The target is an HTH marR-type domain-containing protein.

Target sequence: MNTHEIFHTINQLSRYLTNRINEELKPLGIYSSQWTVIYVLKTKGSLTQKEICQYLAIEAPPMTRTIQRLLTQGYVKQIQGKDKREKYIQLTEVALEKYPTWEAATLQVNDSLLSAIPSHSHEELSQQLKGWYKQLS

Starting nanobody, numbered sequentially along the chain: EVQLVESGGGLVQPGGSLTLSCAASGFTFSDYVMAWYRQAPGKKRELVAFILIGGRTYYMDSVKGRFTISRDNAKNSVYLQMNSLRAEDTAVYYCAADEAVSPGVSWGQGTLVTVSS

This is the structural model for those sequences.
């Protein structure tokens, strides 16, 4: 096995998924990068930008741009934590109202992409990927 | 001013069918994503189906294969054909309009669907 091929293939799959998600979300008015932040805030609750970056393994400059766009669109708001120097980022009510449409669109892409793999293999694949990531992080 | 008026609700037996309609006015209908939501008594409002500007449709698993959403841009209307109705489909059904570039969602007043023997 050529180990360069494994990592080139992982990079190709990542870009392909991102492109497919962007294409599906475009009529709904957001990008894949925004969806990723929205999903984390929905599932984990309000977080600081630092916590979002840490959870997603994304660097601060692109995260700042994504959060600024979400603020401008009215999909997130900043709230003050107990320490007045800490700002938490929280989904707005309008984002929560639109969330089901964004989620349905992205799940449809996930289902379409996974149809290329037999359904009995999906759980094994998921466990292998999760285990691999856990060892490296 | 955005206005959405639902109609077609009523009482139907399990296994029956209904067609809901939503007439829209006050906006350029063809620029909006249109959706149906429903709210059962004491429960949170939930998405049922939506249809994009280009006509692509999405359905929640609980209704897939039984419900069909469609739109007629010439009549500024969106429809929900509901077949094989079950008691758990009993809810107030709301039409929603979403212009993807703006932050708001507009809602109708709702139409009651009761599925009971």
């Amino acid at each position: 096995m050529n180990t360069h091929e494994i990592f080139h293939t992982i990079n190709q799959l990542s870009r392909y998924l991102t492109n497919r998600i962007n294409e599906e979300l475009k009529p709904l008015g957001i990008y894949s990068s925004q969806w990723t932040v929205i999903y984390v805030l929905k599932t984990k609750g309000s977080l600081t930008q630092k916590e979002i970056c840490q959870y997603l393994a994304i660097e601060a400059p692109p995260m700042t741009r994504t959060i600024q766009r979400l603020l401008t669109q009215g999909y997130v708001k900043q709230i003050q934590g107990k320490d007045k120097r800490e700002k938490y980022i929280q989904l707005t009510e309008v984002a929560l109202e639109k969330y089901p449409t964004w989620e349905a669109a992205t799940l449809q892409v996930n289902d379409s992409l996974l149809s290329a793999i037999p359904s009995h293999s999906h759980e094994e694949l998921s466990q292998q990927l999760k285990g691999w990531y856990k060892q490296l992080s | 001013e955005v206005q959405l008026v639902e109609s077609g609700g009523g009482l139907v037996q399990p296994g029956g069918s209904l067609t809901l309609s939503c007439a829209a006015s006050g906006f350029t209908f063809s620029d909006y994503v249109m959706a149906w939501y429903r709210q059962a008594p004491g429960k949170k409002r939930e998405l049922v189906a939506f249809i994009l500007i280009g006509g692509r449709t999405y359905y929640m698993d609980s209704v897939k294969g039984r419900f069909t959403i469609s739109r007629d841009n010439a009549k500024n209307s969106v429809y929900l054909q509901m077949n094989s109705l079950r008691a758990e489909d009993t809810a107030v059904y709301y039409c929603a309009a979403d212009e993807a570039v703006s932050p708001g969602v507009s809602w109708g007043q709702g139409t009651l669907v009761t599925v009971s023997s």

Every structure and effect described here is a computed prediction, and none rests on a binding measurement.

What happens when A100D puts an acid in the binder's CDR3, where Ala100 rests against the target's Leu28? Predicted affinity decreases sharply, and the nanobody can no longer be placed with confidence. A likely reason is the cost of stripping water from a charged group to set it beside a leucine.

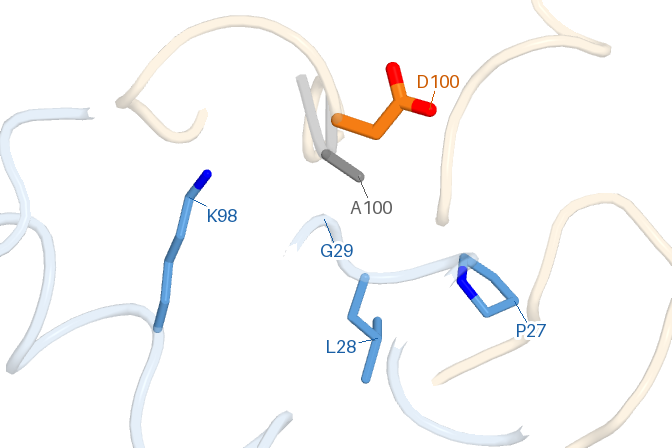
A100D is shown with the old side chain in gray, the new one in orange, and target residues Pro27, Leu28, Gly29 and Lys98 in blue. These views use one predicted model apiece and draw its polar contacts as dashes; the text follows the consensus of the predictions, so the two can differ.

Val33 in CDR1 touches the same target leucine, so how does the substitution V33A fare? It brings a large decrease in predicted affinity, again without a reliable model of the complex. Alanine lacks valine's branches, which probably help to cover Leu28.

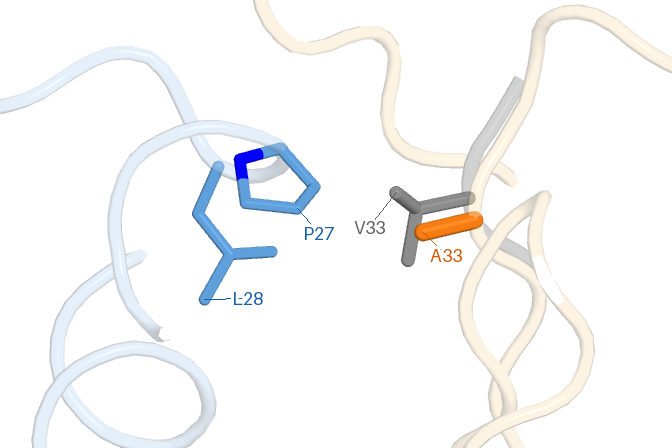
V33A is shown beside the target's Pro27 and Leu28.

In CDR2, Tyr58 hydrogen-bonds to the target's Glu24 and lies against Glu24, Ala105 and Gln108. What does Y58H do? Predicted affinity decreases. Histidine bonds to both Glu24 and Gln108 and still meets Ala105 and Gln108, but its smaller ring no longer packs against Glu24, which may explain the cost. Elsewhere, binder Tyr37 loses its bond to the backbone of target Glu97, binder Val105 leaves target Lys98, and binder Asp61 nears the like charge of target Asp111.

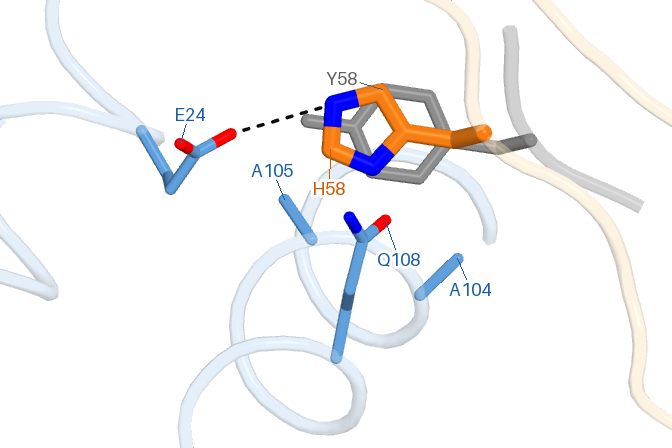
Y58H is shown with target residues Glu24, Ala104, Ala105 and Gln108.

Val101 in CDR3 has no consistent contact with the target. Does removing its side chain with V101G matter? Predicted affinity increases, and this variant becomes the parent, the design on which further substitutions are made and judged. Gly101 only grazes the target's Leu28, Gly29, Gln73, Tyr75 and Lys98. Its small size and flexible backbone may let the loop settle closer to them.

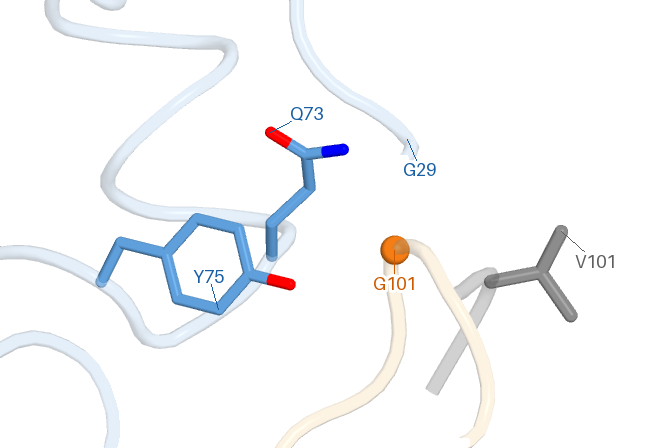
V101G appears near the target's Gly29, Gln73 and Tyr75.

What if R56N replaces the CDR2 arginine that forms a salt bridge with target Glu24, while G101I replaces that lightly touching glycine? The pair decreases predicted affinity steeply. Neither Asn56 nor Ile101 keeps a stable contact. Both the lost charge pairing and the renewed bulk at position 101 are plausible causes, and this round cannot separate them.

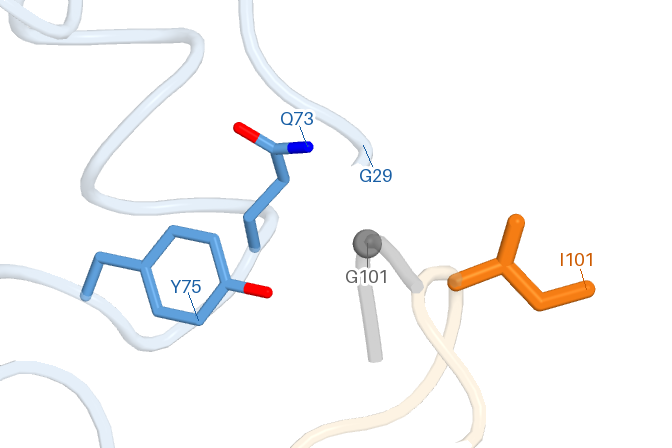
G101I is shown with target residues Gly29, Gln73 and Tyr75.

Leu52 in CDR2 leans on the target's Pro27 and Leu28. How does L52Y compare with the parent? There is a decrease in predicted affinity, although tyrosine keeps both contacts and adds hydrogen bonds to the side chain and backbone of target Glu24. Binder Val105 gains contact with target Glu97, while binder Tyr37 loses its bond there. Fitting the large ring may shift the binder, and new hydrogen bonds need not repay the bonds to water that they replace.

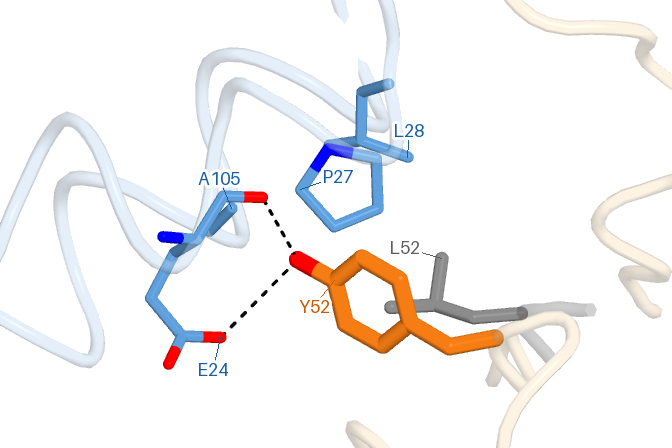
L52Y is drawn among the target's Glu24, Pro27, Leu28 and Ala105.

Phe50 in CDR2 spans the target's Leu28, Thr101 and Ala104. What comes of adding a hydroxyl through F50Y? Predicted affinity decreases. Tyr50 retains Leu28 and Thr101 but loses Ala104; the binder's Tyr37 bond also goes, and its Asp61 approaches target Asp111. This largely nonpolar patch seems to accommodate a bare ring more easily than one with a polar tip.

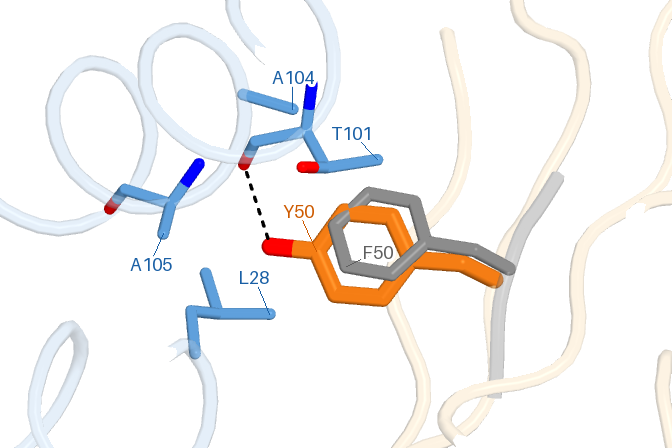
F50Y is shown with target residues Leu28, Thr101, Ala104 and Ala105.

How does Y58T fare, putting a short polar side chain in place of the ring that reaches the target's Glu24, Ala105 and Gln108? The result is a decrease in predicted affinity. Thr58 touches target Ala104 and hydrogen-bonds to Gln108, but no longer reaches Glu24. Binder Phe50 loses Ala104, and the changes at Tyr37 and Asp61 recur. Together with histidine, this suggests that position 58 benefits from tyrosine's length and broad face as well as its hydrogen bonding.

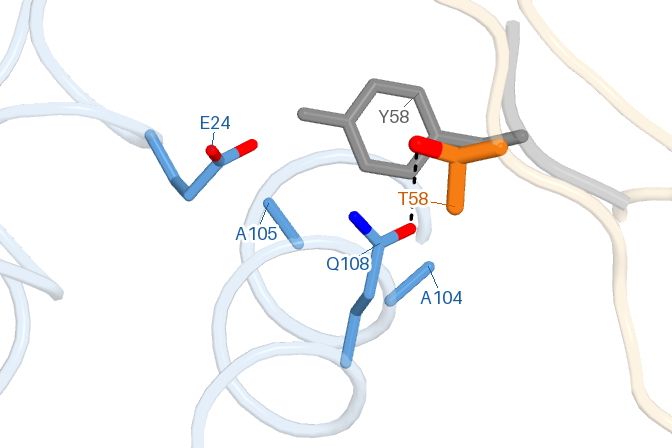
Y58T appears beside the target's Glu24, Ala104, Ala105 and Gln108.

What does A100V do to the parent, whose Ala100 sits against target Leu28? Predicted affinity is essentially unchanged, and alanine stays. Valine touches the target's Pro27 as well as Leu28, so there appears to be room for a slightly larger nonpolar group, though no clear reward for it.

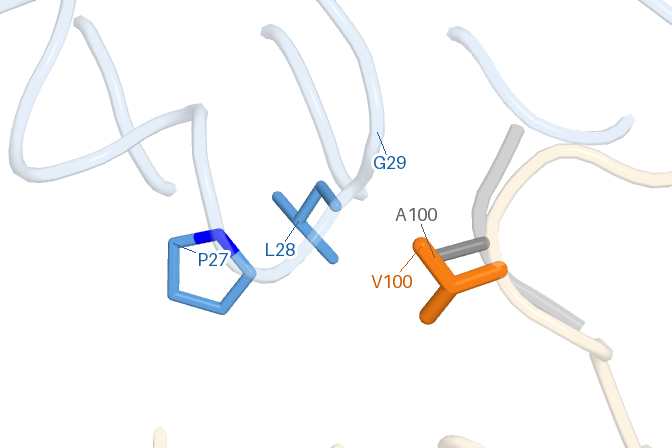
A100V is shown with target residues Pro27, Leu28 and Gly29.

Pro103 in CDR3 just brushes the target's Gln73, Val94 and Lys98. What follows when P103F puts an aromatic ring there? Predicted affinity decreases. Phenylalanine makes only glancing contact with Val94 and Lys98, binder Val105 trades target Lys98 for Glu97, and the Tyr37 bond is lost. The ring apparently disturbs the loop without finding a snug site of its own.

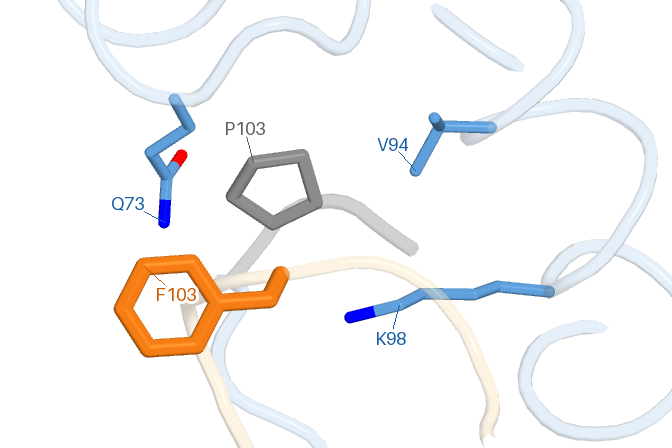
P103F is drawn near the target's Gln73, Val94 and Lys98.

And if A100M places a long, flexible side chain where alanine meets target Leu28? Predicted affinity decreases greatly. Met100 lies against target Pro27 and gives up Leu28. With valine tolerated and aspartate strongly disfavored, the position seems to need a residue that is both small and nonpolar.

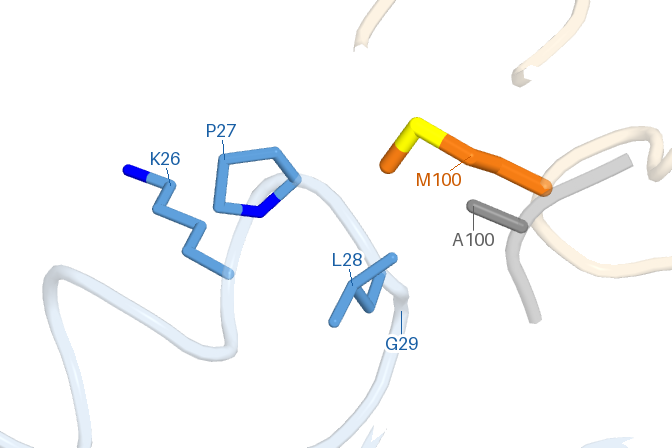
A100M is shown with the target's Lys26, Pro27, Leu28 and Gly29.

Binder Arg56 and Tyr58 both engage target Glu24, and the tyrosine also contacts Ala105 and Gln108. What is the effect of making both aliphatic with R56L and Y58V? A large decrease in predicted affinity follows, and no dependable binding arrangement emerges. Neither new side chain can offer a salt bridge or hydrogen bond to Glu24, a likely explanation, although the share of each substitution is unknown.

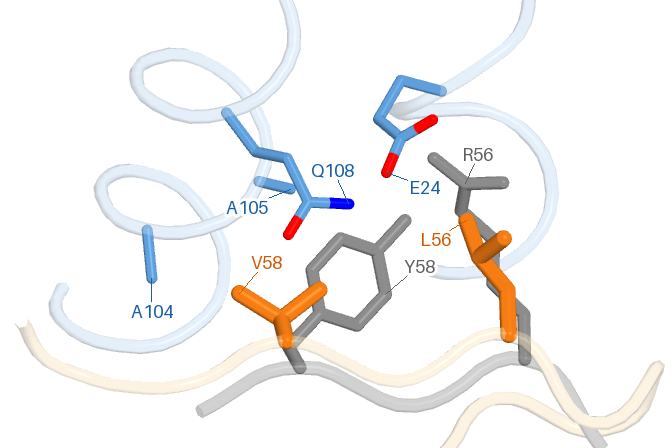
R56L and Y58V are shown with target residues Glu24, Ala104, Ala105 and Gln108.

Ile53 in CDR2 makes no lasting contact with the target. What does I53Q change? Predicted affinity increases, and Gln53 joins Gly101 in the parent. The glutamine hydrogen-bonds to the backbone of target Pro27, while binder Ser102 gains a backbone hydrogen bond to target Tyr75. An amide can donate a bond to a backbone carbonyl, as isoleucine's side chain cannot, and this probably puts an idle position to use.

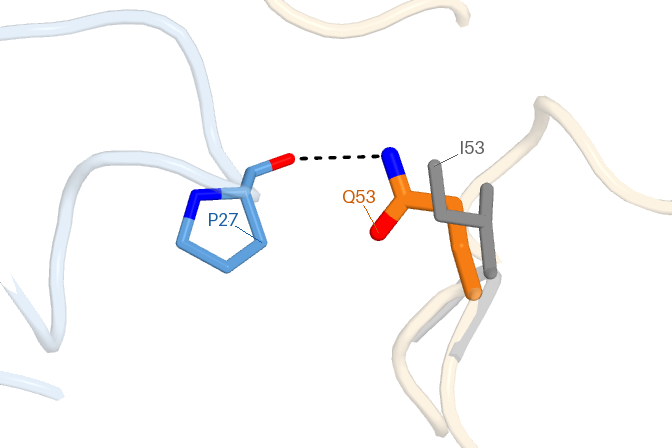
I53Q appears next to the target's Pro27.

What happens when L52T shortens the leucine lying on target Pro27 and Leu28, and P103K replaces the proline that now skims target Gln73 and Val94? Together they increase predicted affinity, and both are carried forward. Thr52 keeps only Pro27, and Lys103 settles against Gln73. Binder Gln53 adds packing with Pro27, as Arg56 does with Glu24, and binder Ser102 gains a hydrogen bond to target Lys98. The Tyr37 bond disappears here too, so it seems dispensable. Threonine may let its neighbors draw closer, and lysine may suit a polar edge, but neither can be credited alone.

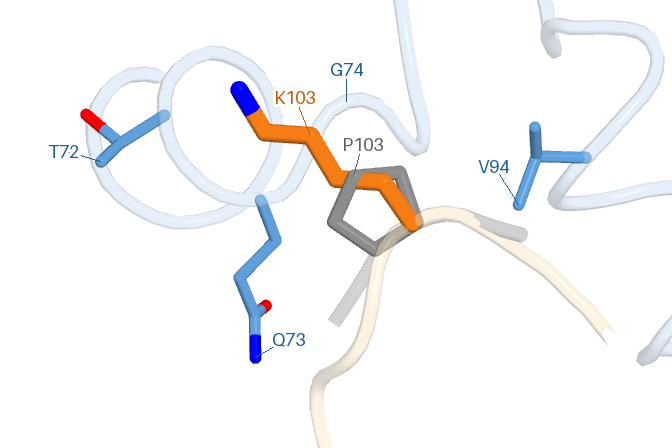
P103K is shown with target residues Thr72, Gln73, Gly74 and Val94.

With Lys103 resting on target Gln73, how does K103F fare in this parent? Predicted affinity decreases. The ring only skirts the target's Thr72, Gln73, Gly74 and Val94. Binder Glu99 gains a backbone bond to target Lys98, but the Ser102 bond to Tyr75 is lost, as is the packing of binder Tyr58 on target Glu24 and binder Trp107 on target Glu97. Phenylalanine trails both proline and lysine here, which suggests that this edge has no pocket for it.

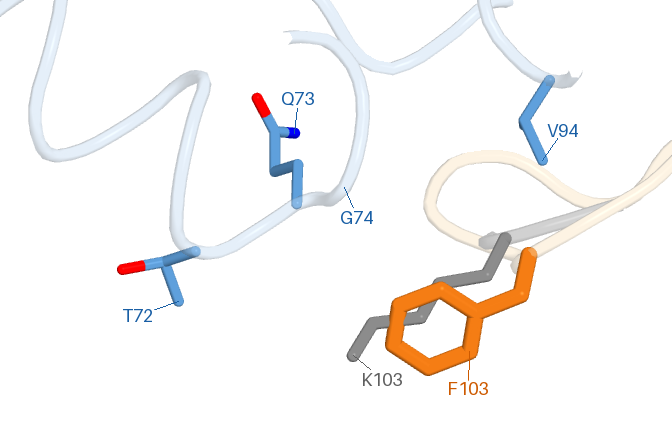
K103F is drawn beside the target's Thr72, Gln73, Gly74 and Val94.

The binder's Asp98, in CDR3, lies against the target's Lys98 and forms a salt bridge with it. What does lengthening the acid with D98E do? Predicted affinity holds about level, and the parent keeps aspartate. Glu98 turns to target Thr101, touching it and hydrogen-bonding to it. Binder Ala100 loses Leu28, and Ser102 loses its backbone bonds to Tyr75 and Lys98. In exchange, binder Glu99 and Gly101 make backbone bonds to Lys98, and binder Tyr37 meets target Pro100. The gains and losses appear to cancel.

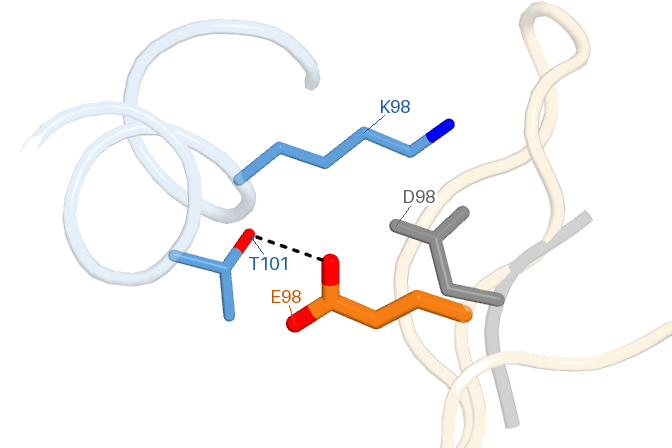
D98E is shown with the target's Lys98 and Thr101.

The best design overall carries L52T, I53Q, V101G and P103K. Its predicted affinity is far above that of the starting nanobody, and its interface is modelled with confidence.

Final sequence: EVQLVESGGGLVQPGGSLTLSCAASGFTFSDYVMAWYRQAPGKKRELVAFITQGGRTYYMDSVKGRFTISRDNAKNSVYLQMNSLRAEDTAVYYCAADEAGSKGVSWGQGTLVTVSS

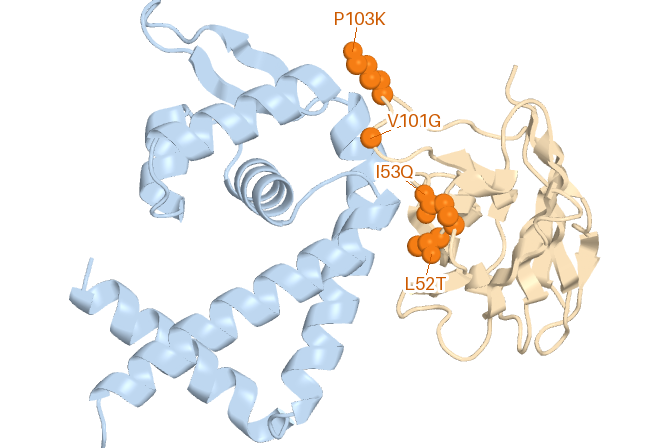
The whole final complex is shown with the target in pale blue, the binder in pale orange, and the side chains that differ from the start as orange spheres.

What, then, does this target want from a binder? The predictions favor a closely fitted nonpolar cover for the target's Leu28, built from the binder's Val33, Phe50 and a small residue, alanine or valine, at position 100. Beside it, framework Leu47 rests on the target's Pro100 and Thr101. At the target's Glu24, they favor the positive charge of binder Arg56 together with the long, hydrogen-bonding ring of Tyr58.

Around this core, the favored binder has glutamine at 53 to reach the backbone of target Pro27, glycine at 101, and threonine at 52 paired with lysine at 103. Either acid serves at 98. In the best design, binder Asp98, Ser102 and Val105 gather around target Lys98, while binder Trp107 holds target Glu97.

The predictions argue against an acid or a long side chain at binder position 100, trimming Val33, shortening Tyr58, adding a hydroxyl to Phe50, and placing aromatic rings at 52 or 103. Replacing Arg56 also looks risky, though it is tested only alongside other substitutions.